A binder for the sporulation-specific cell division protein SsgB, from Micromonosporaceae, faces a chemically mixed surface. Across its strands, helices and loops, aromatic and aliphatic side chains lie among charged ones, so a partner has to cover nonpolar patches without leaving polar groups stripped of water and unpaired.

The target sequence, which may be one domain of the protein, is: MATKRSAWQLLEGHAYSATVDGRVSVGLGYAADDPYAVHLIVSADATAASCWVFARDLLIAGLTGTAGQGDVLVGLQPGGTVVSVVLRNGRDVLGIDLPRLPLCRFAADMLAIVPRGSEAGHVDLDAELRSLLA

The starting design, a 65-residue minibinder, is: MDLSKYKFDIDVYDKGDSYELDIKIEDEDGNENEFVANFTKEFLKKSSLAEILLFILPILEFVLR

All structures and binding outcomes here are computed, and none has been measured. Each mutant is made from and compared with the parent sequence, meaning the best design so far. At the outset, that design has no reliably predicted position on the target.

Think of D17I+N33G as a predicted downgrade to binding. The binder trades an acidic loop residue for a hydrophobic one and puts a flexible glycine into its third strand. Neither version docks convincingly, so contacts cannot explain the loss, and the edits are dropped.

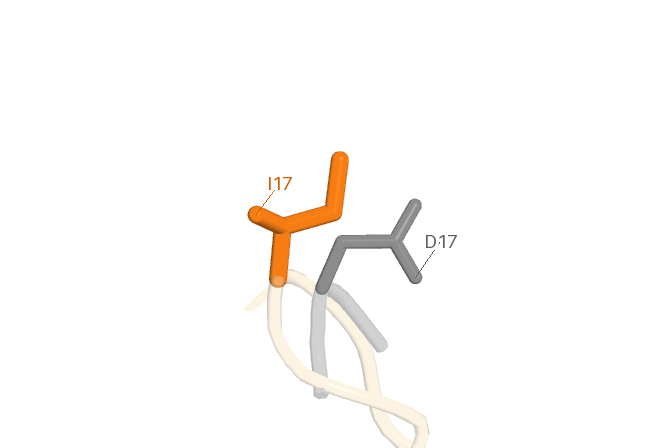
D17I, with the old binder laid onto the new pose and no target residue near enough to draw; close-ups show old side chains in gray, new ones in orange and target residues in blue. These views use one predicted model apiece and draw its polar contacts as dashes; the text follows the consensus of the predictions, so the two can differ.

The prediction for S18D+F62L places it below the parent sequence. The binder's second strand gains a negative charge, and its second helix loses an aromatic ring. The placement stays uncertain, leaving no basis for blaming either edit, and neither is kept.

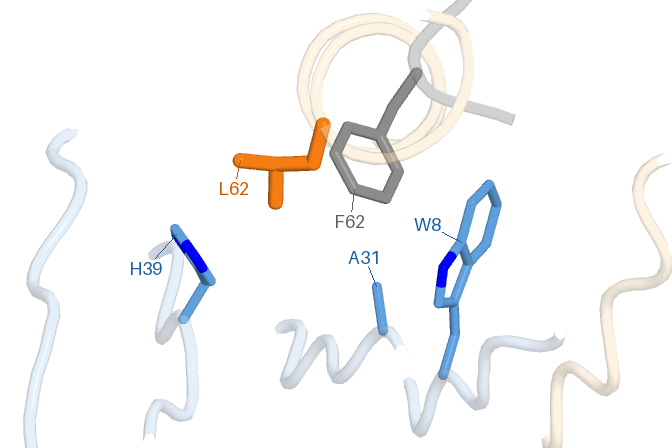
F62L with target Trp8, Ala31 and His39.

E34Q+F39Y is flagged as a possible no-op for predicted affinity. A pose does emerge: in the binder's third strand, Gln34 rests against target Thr3 and makes backbone hydrogen bonds with target Lys4 and Ser6, while binder Tyr39 meets target Leu10. This suggests strand pairing, but brings no overall gain, so the starting design stays.

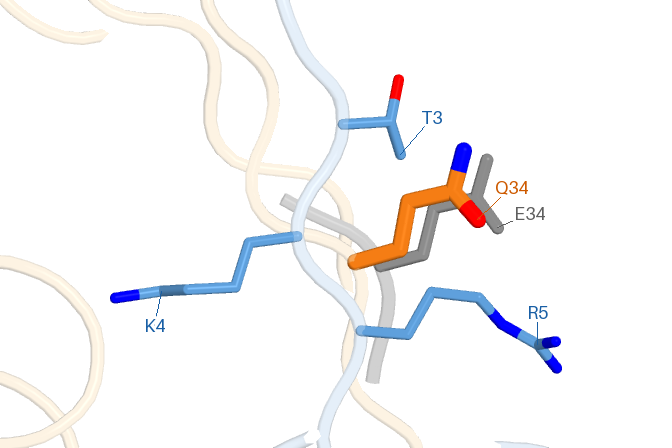
E34Q with target Thr3, Lys4 and Arg5.

With K46N+F62M, the modelled complex seems more tightly bound. Where the parent sequence had no dependable pose, Asn46 in the binder's first helix now hydrogen-bonds to target Glu12, and Met62 in its second lies against target Trp8 and His39. A short amide can donate a hydrogen bond to a carboxylate, and flexible methionine may fit around the rings better than phenylalanine. The credit cannot be divided, and both edits carry forward.

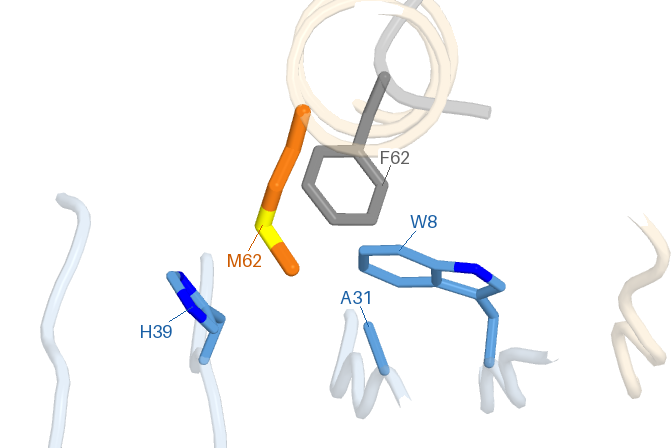
F62M with target Trp8, Ala31 and His39.

Think of S18G+E32R+E34L as an expected setback for binding. Binder Glu32 and Glu34 had paired through their backbones with target Ala2, Lys4 and Ser6, and binder Ser18 had grazed target Arg105. The mutant no longer docks reliably. Removing two acids and adding an arginine near target Lys4 and Arg5 may be electrostatically unfavorable, though the glycine could also loosen the binder's second strand. All three are discarded.

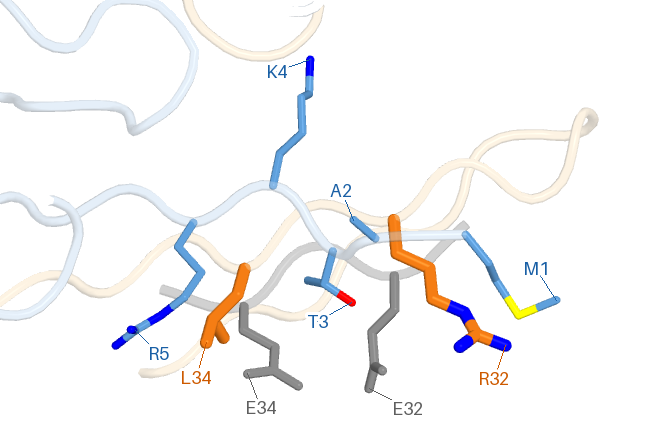
E34L and E32R with the target's Met1 to Arg5.

The prediction puts F43Y+E51L far below the parent sequence. Phe43, in the binder's first helix, had nestled against target Leu10, Leu11 and Ser25, and Glu51, in its second, against target Ala46. Now no trustworthy pose remains. Tyrosine's hydroxyl may be hard to accommodate beside the leucines, but the pair does not isolate that effect. Neither edit stays.

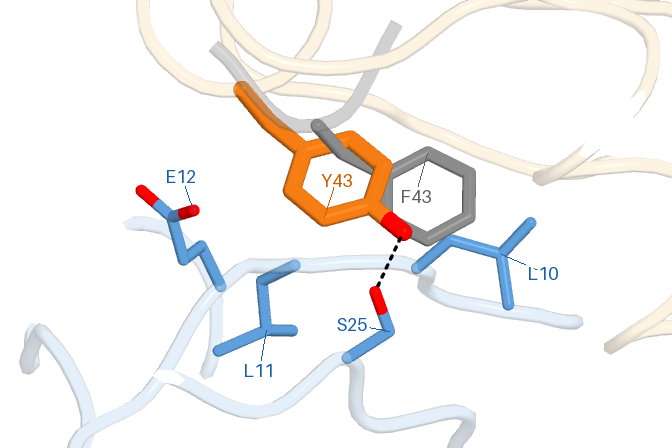
F43Y with target Leu10, Leu11, Glu12 and Ser25.

P58I is flagged for a possible large gain in predicted affinity. Proline in the binder's second helix only brushed target Ile41, whereas isoleucine sits firmly against it. Binder Glu32 also gains contact with target Thr3, and binder Ser47 a hydrogen bond to target Ser25. The likely benefit is a better hydrophobic fit, perhaps helped by restoring the helical backbone NH that proline lacks. This single edit joins the parent sequence.

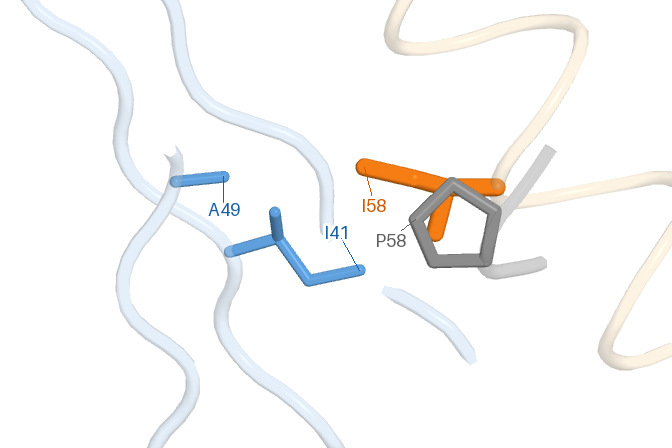
P58I with target Ile41 and Ala49.

With S47A, the modelled complex seems just as tightly bound. This binder loop position gives up its hydrogen bond to target Ser25, and alanine only skims target Arg23 and Ser25. The bond appears to be worth little, perhaps because water serves equally well as a partner. Serine is retained.

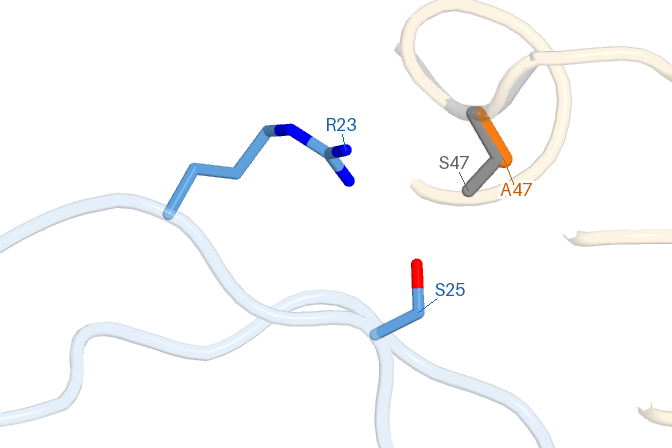
S47A with target Arg23 and Ser25.

Think of E34D+S47I+I58Q as a major predicted downgrade. Binder Asp34 preserves the backbone pairing, Ile47 loses the hydrogen bond to target Ser25, and Gln58 still reaches target Ile41, but with a polar side chain. Binder Phe35 and Val63 both lose contact with target Trp8. Since the bond from position 47 was dispensable, weaker hydrophobic packing is a plausible cause, although any of the edits could contribute. The set is rejected.

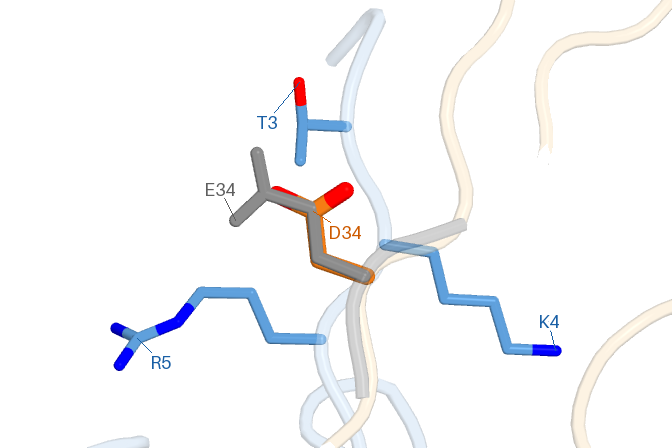
E34D with target Thr3, Lys4 and Arg5.

Computation places R65N level with the parent sequence. The binder's terminal arginine had only glancing contact with target Lys4 and Asp33, and asparagine has no consistent partner. This side chain seems to contribute little, and arginine stays.

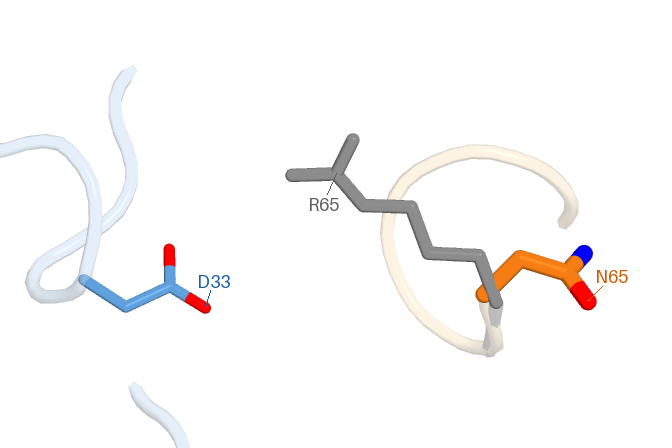
R65N with target Asp33.

E34G+V36G+V63I is flagged for a possible steep loss of predicted affinity. Binder Gly34 loses its backbone bonds to target Lys4 and Ser6. Gly36 stays paired with target Ser6 and Trp8 but gives up valine's contacts with target Ala7 and Asp109, and Ile63 retreats from target Trp8. The binder's hold on target Ala2 also goes, while binder Asn38 gains a hydrogen bond to target Gln9. Two glycines probably let the pairing strand fray, though the helix edit may share the blame. None is kept.

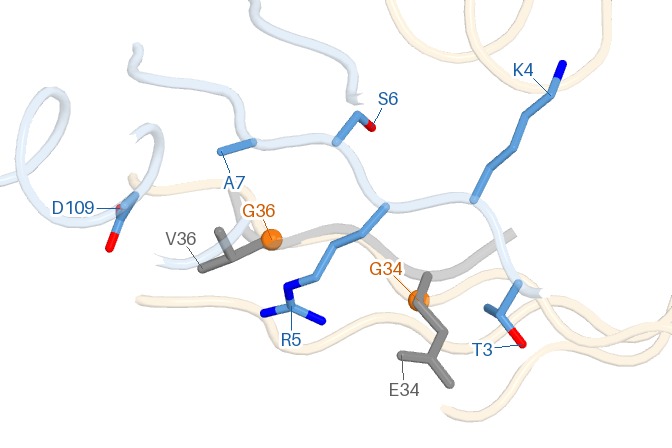
V36G and E34G with the target's Thr3 to Ala7 and Asp109.

With N33Y+V36I+A50E, the complex is predicted to be more tightly bound. Binder Tyr33 lies against target Lys4, as asparagine did, and Glu50 remains at the fringe of target Ala46. Binder Ile36 keeps its backbone bonds but loses contact with target Ala7 and Asp109, and the bonds to target Ala2 disappear. These contacts do not explain the gain, though tyrosine's greater preference for strands may help. All three edits enter the parent sequence.

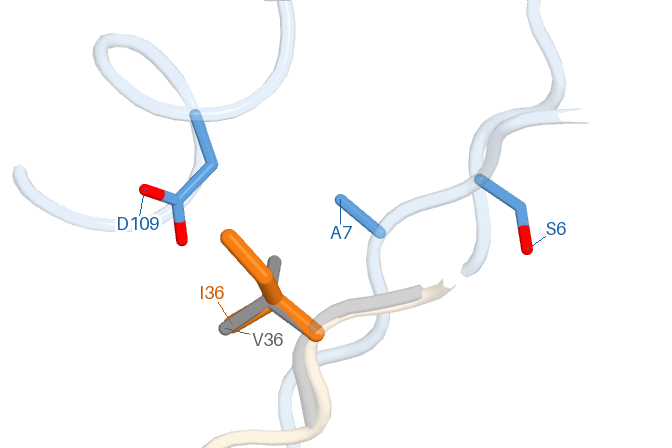
V36I with target Ser6, Ala7 and Asp109.

Think of E42R+F43T as a severe predicted downgrade. Binder Glu42 sat close to the like charge of target Glu12, so arginine looks attractive on paper, yet the mutant has no reliable pose. Threonine is much too small to replace the ring of binder Phe43 against target Leu10, Leu11 and Ser25. Both mutants that replace this phenylalanine lose the pose, which suggests it matters, although each carries another edit. The pair is dropped.

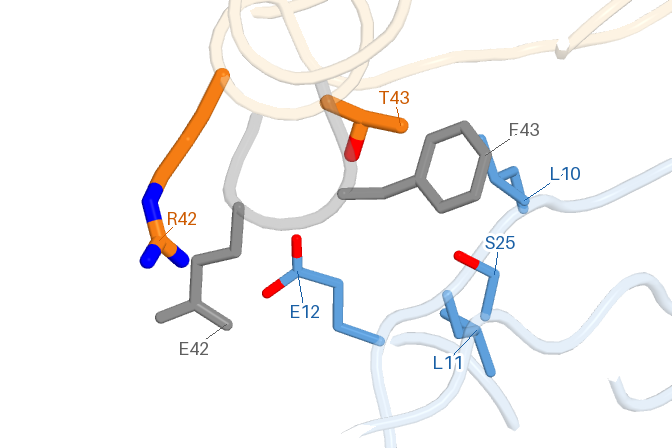
F43T and E42R with target Leu10, Leu11, Glu12 and Ser25.

The prediction for K15D+S47N+R65H falls well below the parent sequence. Binder Asp15 turns a marginal contact with target Arg105 into a salt bridge, Asn47 hydrogen-bonds to target Glu12 as well as Ser25, and His65 has no lasting partner. Meanwhile, binder Asn46 loses its hydrogen bonds to target Glu12 and Arg23. The new polar contacts may displace better ones, but the size of the loss is not clearly explained. The edits are discarded.

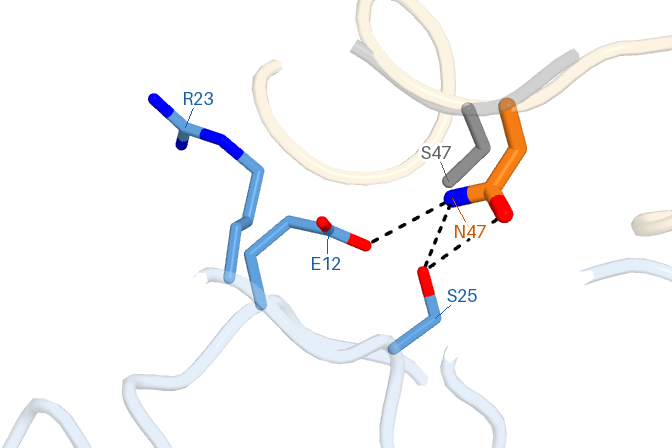
S47N with target Glu12, Arg23 and Ser25.

E32N+A37L is flagged as possibly making no difference to predicted affinity. Binder Asn32 keeps the backbone bond to target Lys4 but loses glutamate's hydrogen bond to target Thr3. Binder Leu37 covers target Trp8 and Leu10, where alanine hardly reached Trp8, and binder Ile59 gains contact with that leucine. The changes may cancel, or each may matter little. The parent sequence stands.

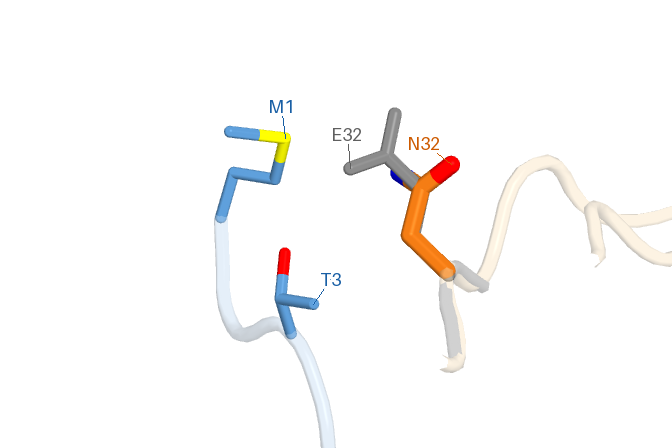
E32N with target Met1 and Thr3.

With I23V+E51V, the modelled complex seems to hold together more tightly. Position 23, in the binder's second strand, has no regular target contact before or after. Binder Val51 lies against target Asp45 and Ala46, just as glutamate did. Removing a negative charge beside that aspartate is a reasonable explanation, though an effect of Val23 on the binder's fold cannot be excluded. Both edits carry forward.

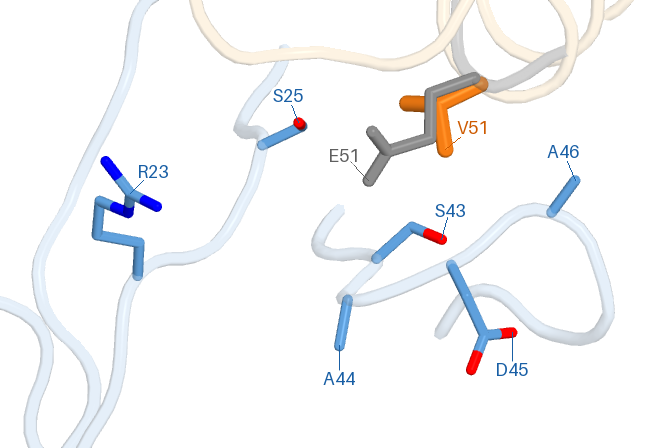
E51V with target Arg23, Ser25 and Ser43 to Ala46.

Think of E34A+N46T as neutral for predicted binding. Binder Ala34 retains the backbone bonds to target Lys4 and Ser6, so that pairing evidently does not need glutamate's side chain. Binder Thr46 takes over asparagine's hydrogen bond to target Glu12 and also touches target Arg23, suggesting that either small donor can serve. The edits are not adopted.

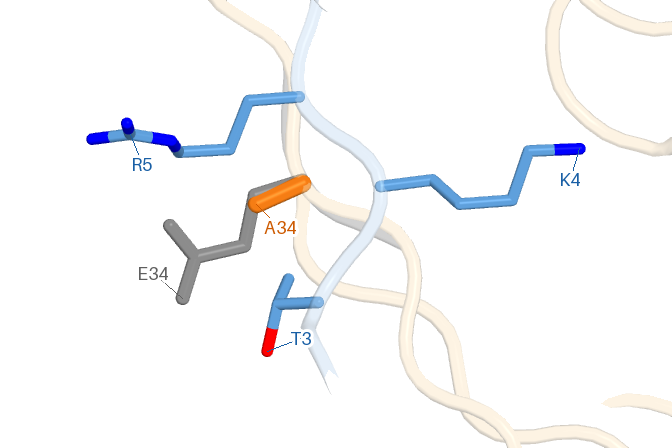
E34A with target Thr3, Lys4 and Arg5.

Computation places I36V+V51Q alongside the parent sequence. Binder Val36 recovers its contacts with target Ala7 and Asp109. Binder Gln51 stays against target Asp45 and Ala46 and adds hydrogen bonds to target Ser43, while binder Leu54 loses contact with Ala46. That glutamine is tolerated fits the idea that position 51 benefits from losing its charge more than from being hydrophobic. The parent sequence is unchanged.

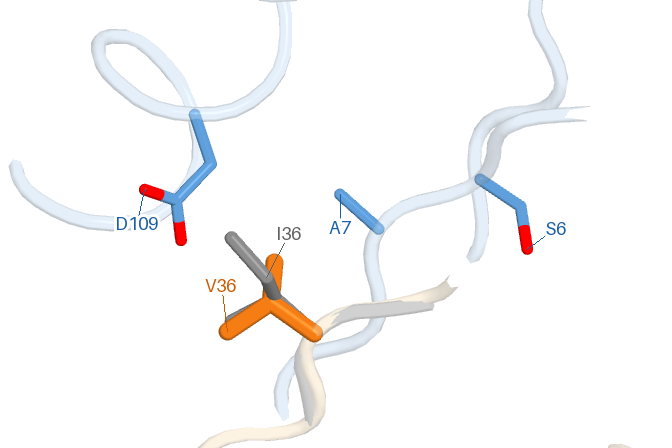
I36V with target Ser6, Ala7 and Asp109.

E34Y+I59L is flagged for a possible large drop in predicted affinity. Binder Tyr34 keeps the backbone pairing and leans on target Thr3, while binder Glu32 loses its contacts there. Binder Leu59 reaches target Leu10 and Ile41 as well as Trp8, and binder Ala37 and Leu60 gain contact with that tryptophan, but binder Met62 loses it. The rearranged packing may fit less well despite the added contacts, though the responsible edit is unclear. Neither is kept.

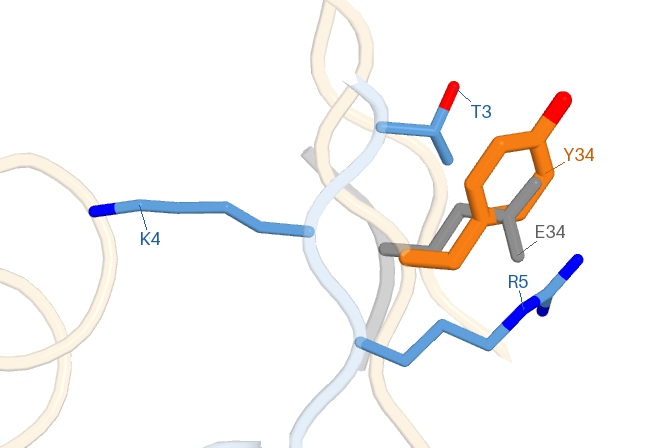
E34Y with target Thr3, Lys4 and Arg5.

The best design overall is the I23V+E51V mutant, which also carries K46N+F62M, P58I and N33Y+V36I+A50E. It has a confidently modelled interface and is predicted to bind far better than the starting design.

Its sequence is: MDLSKYKFDIDVYDKGDSYELDVKIEDEDGNEYEFIANFTKEFLKNSSLEVILLFILIILEMVLR

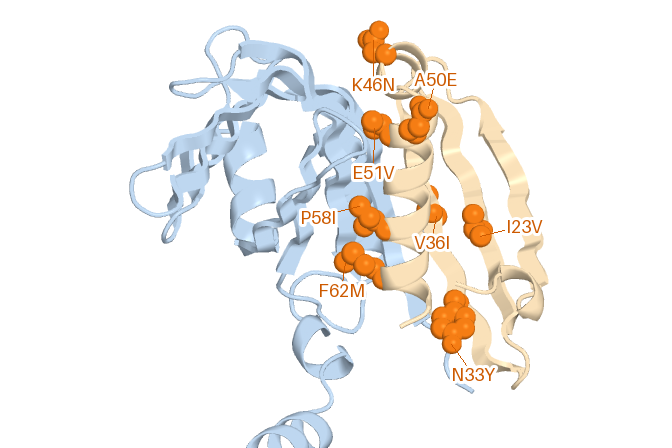
The whole final complex, with the target in pale blue, the binder in pale orange and side chains that differ from the start as orange spheres.

The predictions favor a binder that pairs a strand with this target and covers the neighboring hydrophobic surface. Binder positions 32, 34, 36, 38 and 40 make backbone hydrogen bonds along target Lys4, Ser6, Trp8 and Leu10. Side chains there have some freedom, with alanine tolerated at 34 and valine or isoleucine at 36, but glycines in this strand are best avoided.

The modelled packing favors nonpolar side chains: binder Phe35, Ile59, Met62 and Val63 around target Trp8, binder Phe39, Phe43 and Phe55 around target Leu10, and binder Phe55 and Ile58 against target Ile41. Isoleucine in place of proline at 58 is the only gain isolated to a single edit. Evidence from combined edits argues against making 58 polar or replacing Phe43, and the roles of Phe35 and Phe55 rest on contacts alone.

At the polar rim, the predictions favor a small hydrogen-bond donor at binder position 46 for target Glu12 and an uncharged residue at 51 beside target Asp45. Binder Asp17 and Ser18 engage target Arg105 in the final model, while the side chains at 47 and 65 appear dispensable. Extra salt bridges, hydrogen bonds or bulk do not reliably improve predicted binding, and are best avoided where they disturb the paired strand or the packing around target Trp8.